Nanobody variants against a BolA family transcriptional regulator

The target is a BolA family transcriptional regulator from Pseudomonadota: MTPDQVKTLIETGLPDAQVSVTGGEGHFEARVISEAFAGQSRIKRHQMVNATVMNEITSGTLHALSIRTFTPEEADKNAS

The starting nanobody, numbered sequentially along its chain, is: EVQLVESGGGVVQPGGSLRLSCAASGFTFSLYVLYWYRQAAGIERELIASIDENGKTDYVDSVKGRFTISRDNSENTMYLQMNSLRAEDTGLYYCAAEGRGNLPLGEGLYWGQGTLVTVSS

The predicted pose of the binder on its target:
Amino acid sequence: MTPDQVKTLIETGLPDAQVSVTGGEGHFEARVISEAFAGQSRIKRHQMVNATVMNEITSGTLHALSIRTFTPEEADKNAS
Amino acid sequence: EVQLVESGGGVVQPGGSLRLSCAASGFTFSLYVLYWYRQAAGIERELIASIDENGKTDYVDSVKGRFTISRDNSENTMYLQMNSLRAEDTGLYYCAAEGRGNLPLGEGLYWGQGTLVTVSS
């Protein structure tokens, strides 16, 4: 799999999200920004992202996905 | 330098209990969201529990009611109390701290080396 393929899967499952994916060779890091994360626990946010790529995790095509989740407000604080 | 060191792993029978520790140094422990992950052989590392800087906890359903995450900021240590252990809980358990751009650690996840838990009869 490529970073662009992982990005597309996450965006398809979370249409309002801003997604950045780096990595390769089955090991990826995703930075996911979505208003849908507001009021959600970090466990729930991770589950929401993992659900978008569950088939790829189950098949073994995706070995490791490190997920960092942000609301837009949280992302603005990190950017400055 | 930043260190996270897990301990408390071992071999235990089904139904048994273990308490894992994650000792932290080299950063202001109280400012950070902390996590426990586990990894069974041949499986992706799974996030199982979180505790925020205010002590608010959350768990995946598979461990809810059996595992308890806690933190002691005076000792720079996070804990995972694991009760009613099952064979499927076998794996390497990692603690992690989440750095963000507005915190001294900087962006990313910072990992320990892992402690092995084996549940077998």

Every structure here is predicted, and every binding outcome is computed from those structures rather than measured.

1. G108T, in the binder's CDR3 loop, is predicted to be harmful. Threonine adds a branched side chain where there was none, but neither design is placed reliably on the target, so contacts cannot explain the result. The starting design remains the baseline.

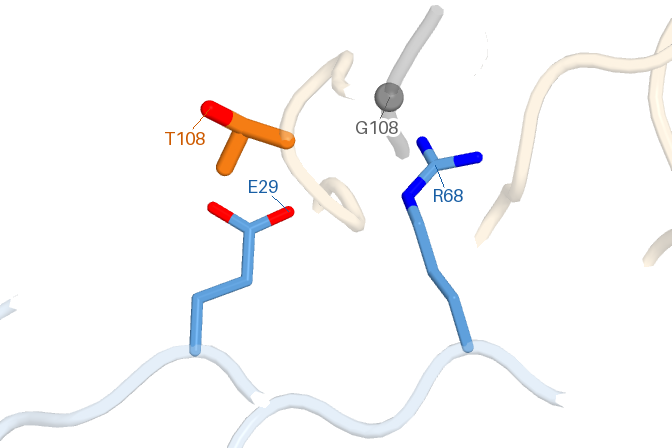
G108T is shown with the old residue in gray, the new one in orange, and target Glu29 and Arg68 in blue. Dashes in these pictures mark polar contacts in a single prediction; some don't hold up in repeat predictions, and the text doesn't count them.

2. With D58K, in CDR2, the modelled interaction gets weaker. The mutation turns a negative charge positive, although without a trustworthy arrangement of the two proteins, no particular contact can be blamed.

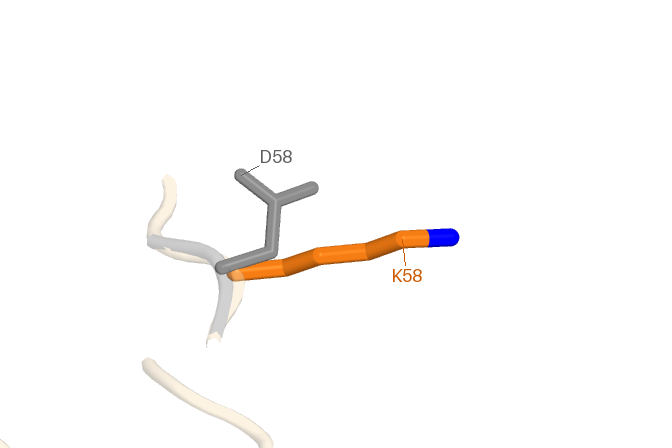
D58K is shown with no target residue near enough to be drawn.

3. G108D is predicted to diminish binding. Like threonine, aspartate removes glycine's backbone freedom, and it also adds a charge. The binder's placement stays too uncertain to say whether either matters.

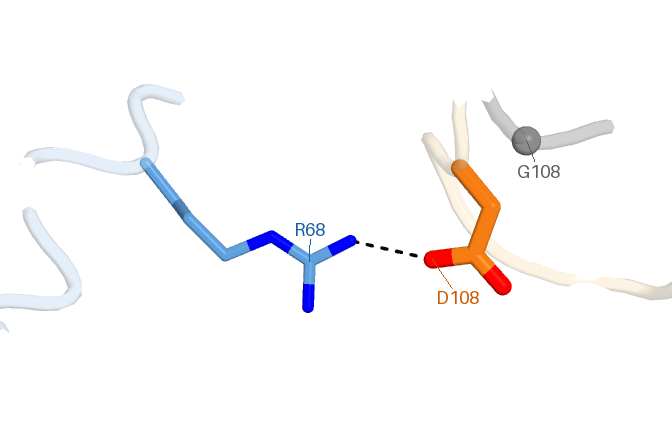
G108D appears with target Arg68.

4. N102R, in CDR3, makes the modelled interaction weaker. A long, positive side chain replaces a small, neutral amide, and again there are no dependable contacts to interpret.

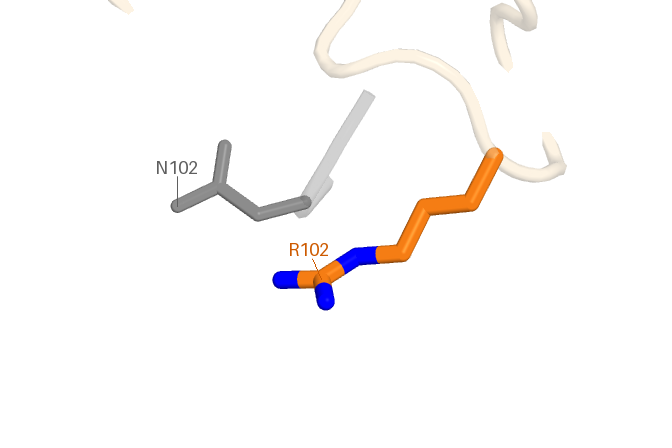
This view of N102R has no target residue within drawing distance.

5. L105P, in CDR3, is predicted to be helpful. The binder now takes up a credible position, with its Pro105 resting against Ser20 and Thr22 on a target strand. Proline restricts the backbone and offers a compact nonpolar ring, so it may both shape the loop and fit this surface. This variant becomes the baseline.

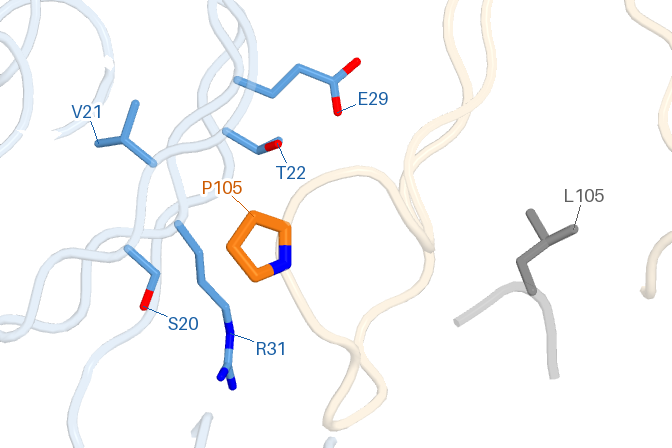
L105P is shown with target Ser20, Val21, Thr22, Glu29 and Arg31.

6. G101A+G106P is predicted to be harmful. In the baseline, both CDR3 glycines make backbone hydrogen bonds, Gly101 to target Arg68 and Gly106 to target Glu29, whereas the variant has no convincing placement. Proline lacks a backbone NH and stiffens the chain, which could disturb the Glu29 bond, but the two mutations' effects cannot be separated.

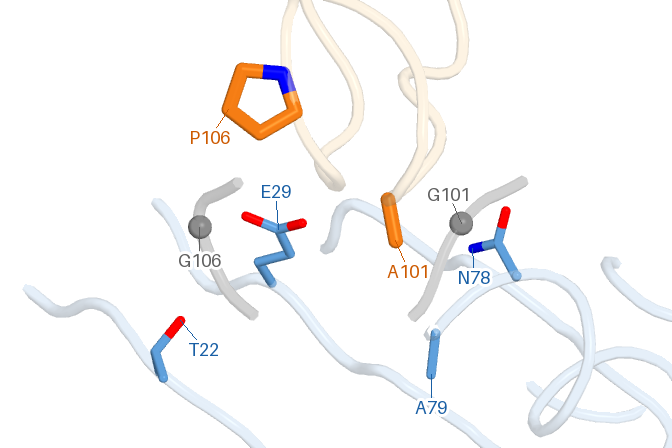
G101A+G106P appears with target Thr22, Glu29, Asn78 and Ala79.

7. G101V is predicted to boost binding. Binder Val101 keeps the backbone hydrogen bond to target Arg68 and adds contact with target Ser80. Next door, binder Asn102 gains packing against target Phe70 and backbone hydrogen bonds with Asn78 and Ser80, while binder Trp111 loses contact with target Ser66. Valine seems to help seat the loop against the target's C-terminal end, and it is carried forward.

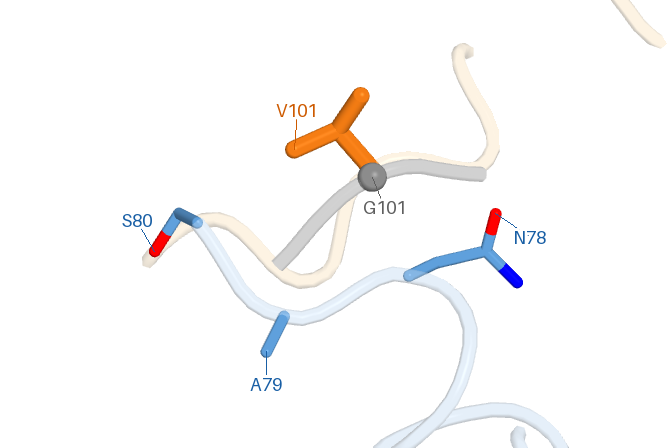
G101V is shown beside target Asn78, Ala79 and Ser80.

8. With G99D+N102V, the modelled interaction gets much stronger. Binder Gly99 only grazes target Arg68, whereas Asp99 makes a backbone hydrogen bond to it. Binder Val102 trades asparagine's hydrogen bond to target Arg31 for packing against Arg31 and Asn78, while retaining the Phe70 and Ala75 contacts and both backbone bonds. Binder Leu103 loses a backbone bond to target Arg68, and binder Pro105 loses contact with target Ala30. Valine plausibly suits the nonpolar patch at target Phe70 and Ala75, but neither mutation is tested alone. Both join the baseline.

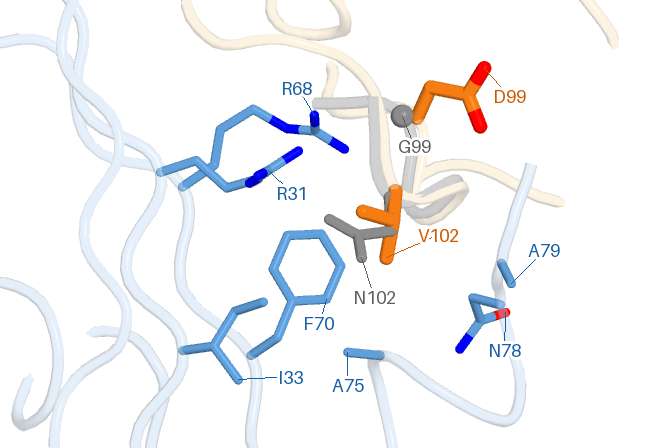
G99D+N102V is shown among target Arg31, Ile33, Arg68, Phe70, Ala75, Asn78 and Ala79.

9. Y59V+P104Y is predicted to diminish binding sharply. Binder position 59 hardly reaches target Ile43 with either side chain. Binder Pro104 brushes target Arg31, while Tyr104 forms a backbone hydrogen bond to target Arg68. Binder Val102 also gains a backbone bond to that arginine, and binder Leu103 meets target Phe70. However, binder Val101 loses its hold on target Arg68 and Ser80, and binder Asp58 stops packing against target Ser41. Removing proline may rearrange the loop unfavorably, though Y59V could also contribute.

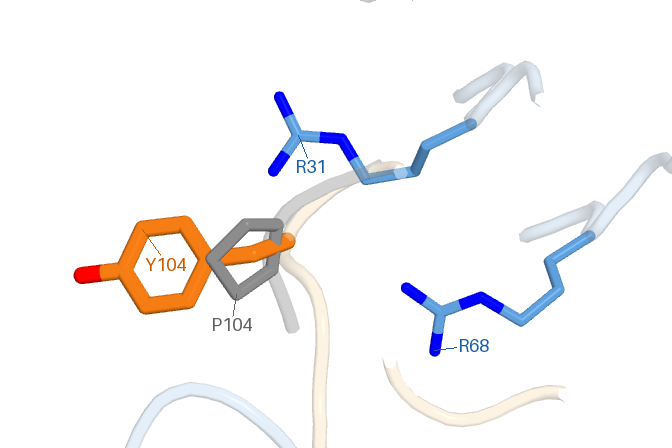
P104Y appears with target Arg31 and Arg68.

10. V33Q, in CDR1, is predicted to be very harmful. Binder Val33 lies against Arg42 on a target helix, and with glutamine the complex is no longer modelled reliably. A short nonpolar group may suit the hydrocarbon stem of that arginine better than a longer, polar one.

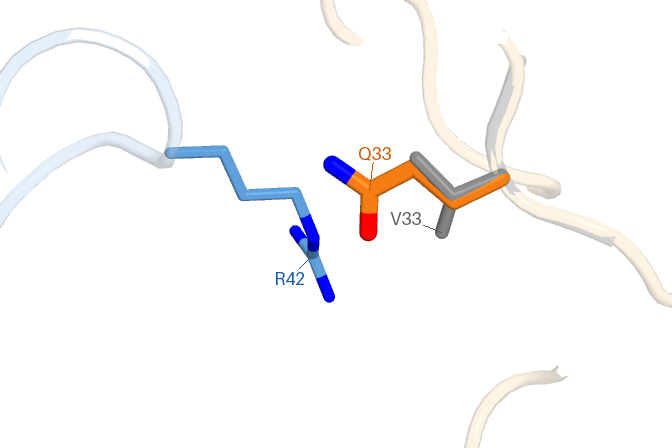
V33Q is shown next to target Arg42.

11. R100E+P105L leaves the modelled interaction far weaker. Binder Arg100 sits near the like charges of target Arg42 and Arg45, so glutamate might look attractive. Yet it also forms a salt bridge with target Glu74, hydrogen bonds to the Thr69 backbone and leans on Phe70. Glutamate could repel Glu74, while P105L removes the proline lying across target Ser20, Val21 and Thr22. The variant's placement is uncertain, and either mutation or both may be responsible.

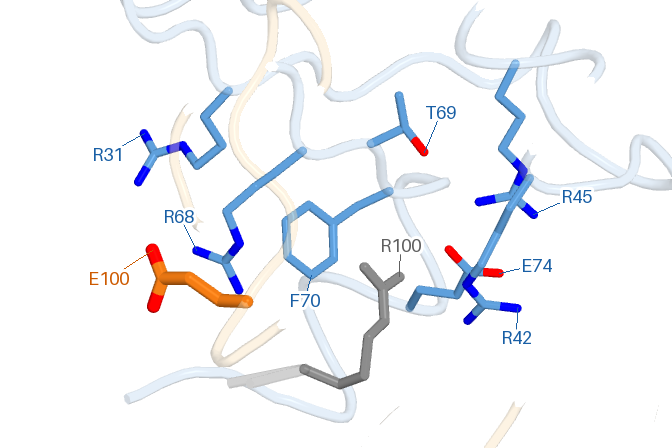
R100E is shown among target Arg31, Arg42, Arg45, Arg68, Thr69, Phe70 and Glu74.

12. For E98Q+V101R, predicted binding is greatly diminished. In the baseline, binder Glu98 forms a salt bridge with target Arg68, and binder Val101 contacts target Arg68 and Ser80. The variant settles into no clear arrangement. Removing a negative charge and adding a positive one near that arginine is probably unfavorable, although each mutation's share is unknown.

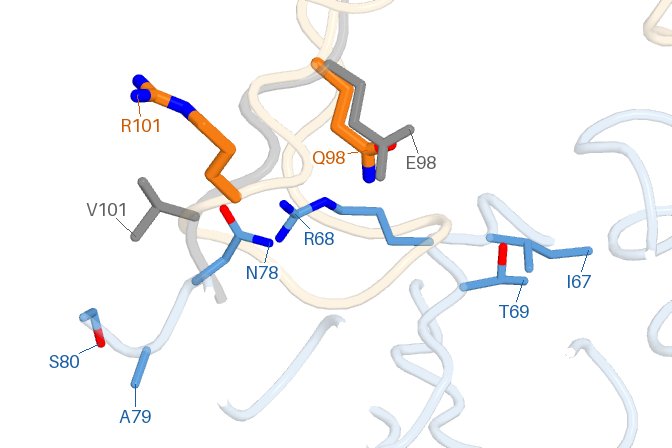
E98Q+V101R appears with target Ile67, Arg68, Thr69, Asn78, Ala79 and Ser80.

13. D58Y is predicted to be strongly harmful. Binder Asp58 hydrogen bonds to target Ser41 and fits against both Ser41 and Ile43, but the tyrosine variant cannot be positioned with confidence. Together with D58K, this suggests that the site prefers a short hydrogen-bond acceptor to a long or bulky side chain.

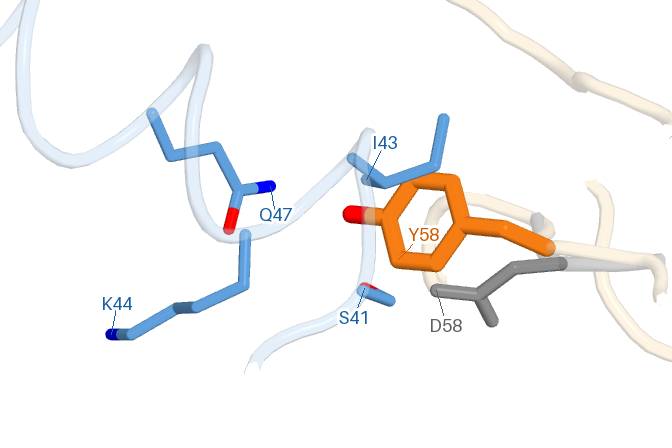
D58Y is shown with target Ser41, Ile43, Lys44 and Gln47.

14. When G108D is made on the current baseline, the modelled interaction gets much weaker. Binder Gly108 makes only glancing contact with target Arg68, and aspartate leaves the binding geometry unresolved. An acid near an arginine might promise a salt bridge, but glycine's small size or flexibility appears to matter more.

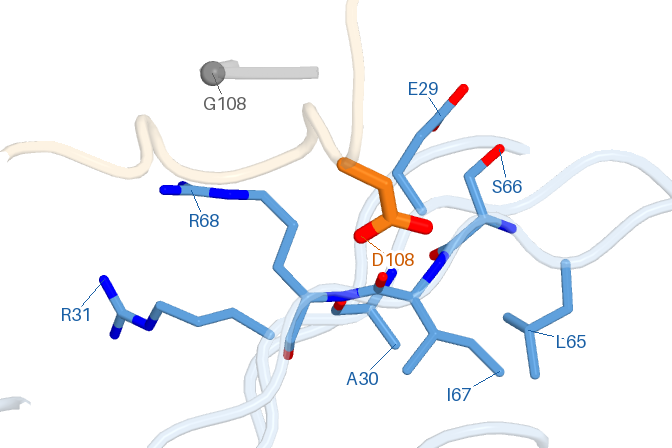
G108D is shown with target residues including Glu29, Arg31, Ser66 and Arg68.

15. G108E is predicted to diminish binding severely. Glutamate reaches farther than aspartate, yet it too yields no dependable complex. Since threonine and both acids fare worse than glycine, the likelier problem is crowding or backbone strain, which the minimal contact with target Arg68 would not reveal.

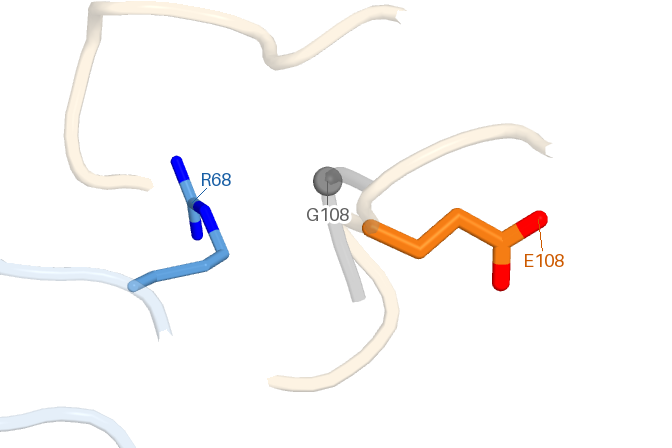
G108E appears beside target Arg68.

16. With V101S, the modelled interaction gets weaker. Binder Ser101 only skims target Asn78, giving up valine's backbone bond to target Arg68 and its Ser80 contact. Binder Val102 gains a backbone bond to that arginine, and binder Leu103 meets target Phe70 and Ala75. Meanwhile, binder Tyr35, Asp58 and Val102 lose packing against target His46, Ser41 and Arg31, respectively. Valine's branched, nonpolar shape may therefore help position the wider interface, and it stays in the baseline.

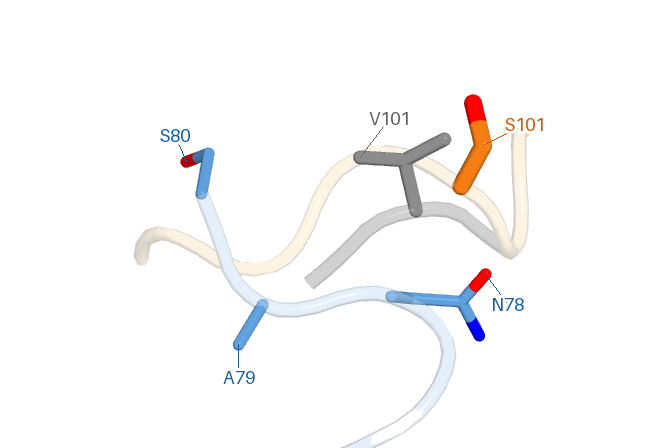
V101S is shown with target Asn78, Ala79 and Ser80.

The best design is variant 8, which carries G99D+G101V+N102V+L105P. Its modelled interaction is much stronger than that of the start, although confidence in the predicted interface is only moderate. Its sequence is: EVQLVESGGGVVQPGGSLRLSCAASGFTFSLYVLYWYRQAAGIERELIASIDENGKTDYVDSVKGRFTISRDNSENTMYLQMNSLRAEDTGLYYCAAEDRVVLPPGEGLYWGQGTLVTVSS

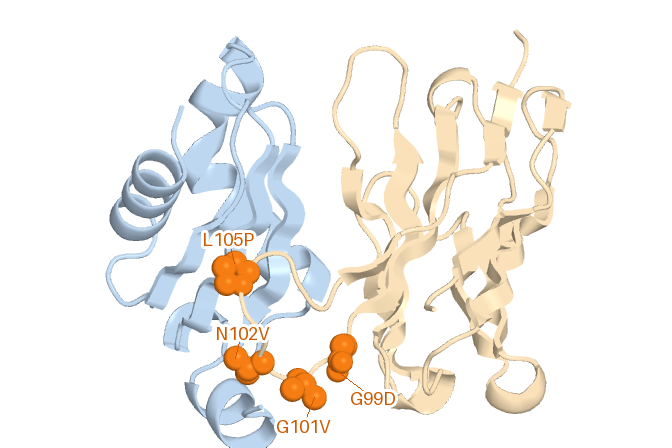
The whole final complex shows the target in pale blue and the binder in pale orange, with side chains that differ from the start as orange spheres.

Against this target, the predictions favor a CDR3 that combines compact nonpolar side chains with backbone hydrogen bonds. Binder Pro105 on the target's Ser20 to Thr22 strand and binder Val101 by target Ser80 each have support from a single mutation. Binder Asp99 and Val102, the latter against target Phe70 and Ala75, are supported only as a pair.

Target Arg68 is the hub of the modelled interface. It forms a salt bridge with binder Glu98, bonds to the backbone of binder Asp99, Val101 and Glu107, and touches binder Leu109. Binder Arg100 supplies another salt bridge, to target Glu74. An acid at 98 and a base at 100 thus look worth keeping, though neither is changed in isolation. Along the target helix bearing Arg42, Ile43 and His46, the predictions favor a small nonpolar binder residue at 33 and a short acceptor at 58, with binder Tyr35, Leu47 and Val60 adding packing.

The predictions also favor keeping glycine at binder position 108, and avoiding glutamine at 33, lysine or tyrosine at 58, and serine at 101. More tentatively, because the evidence comes from paired mutations, they favor leaving binder Tyr59, Pro104 and Gly106 alone and adding no positive charge near target Arg68.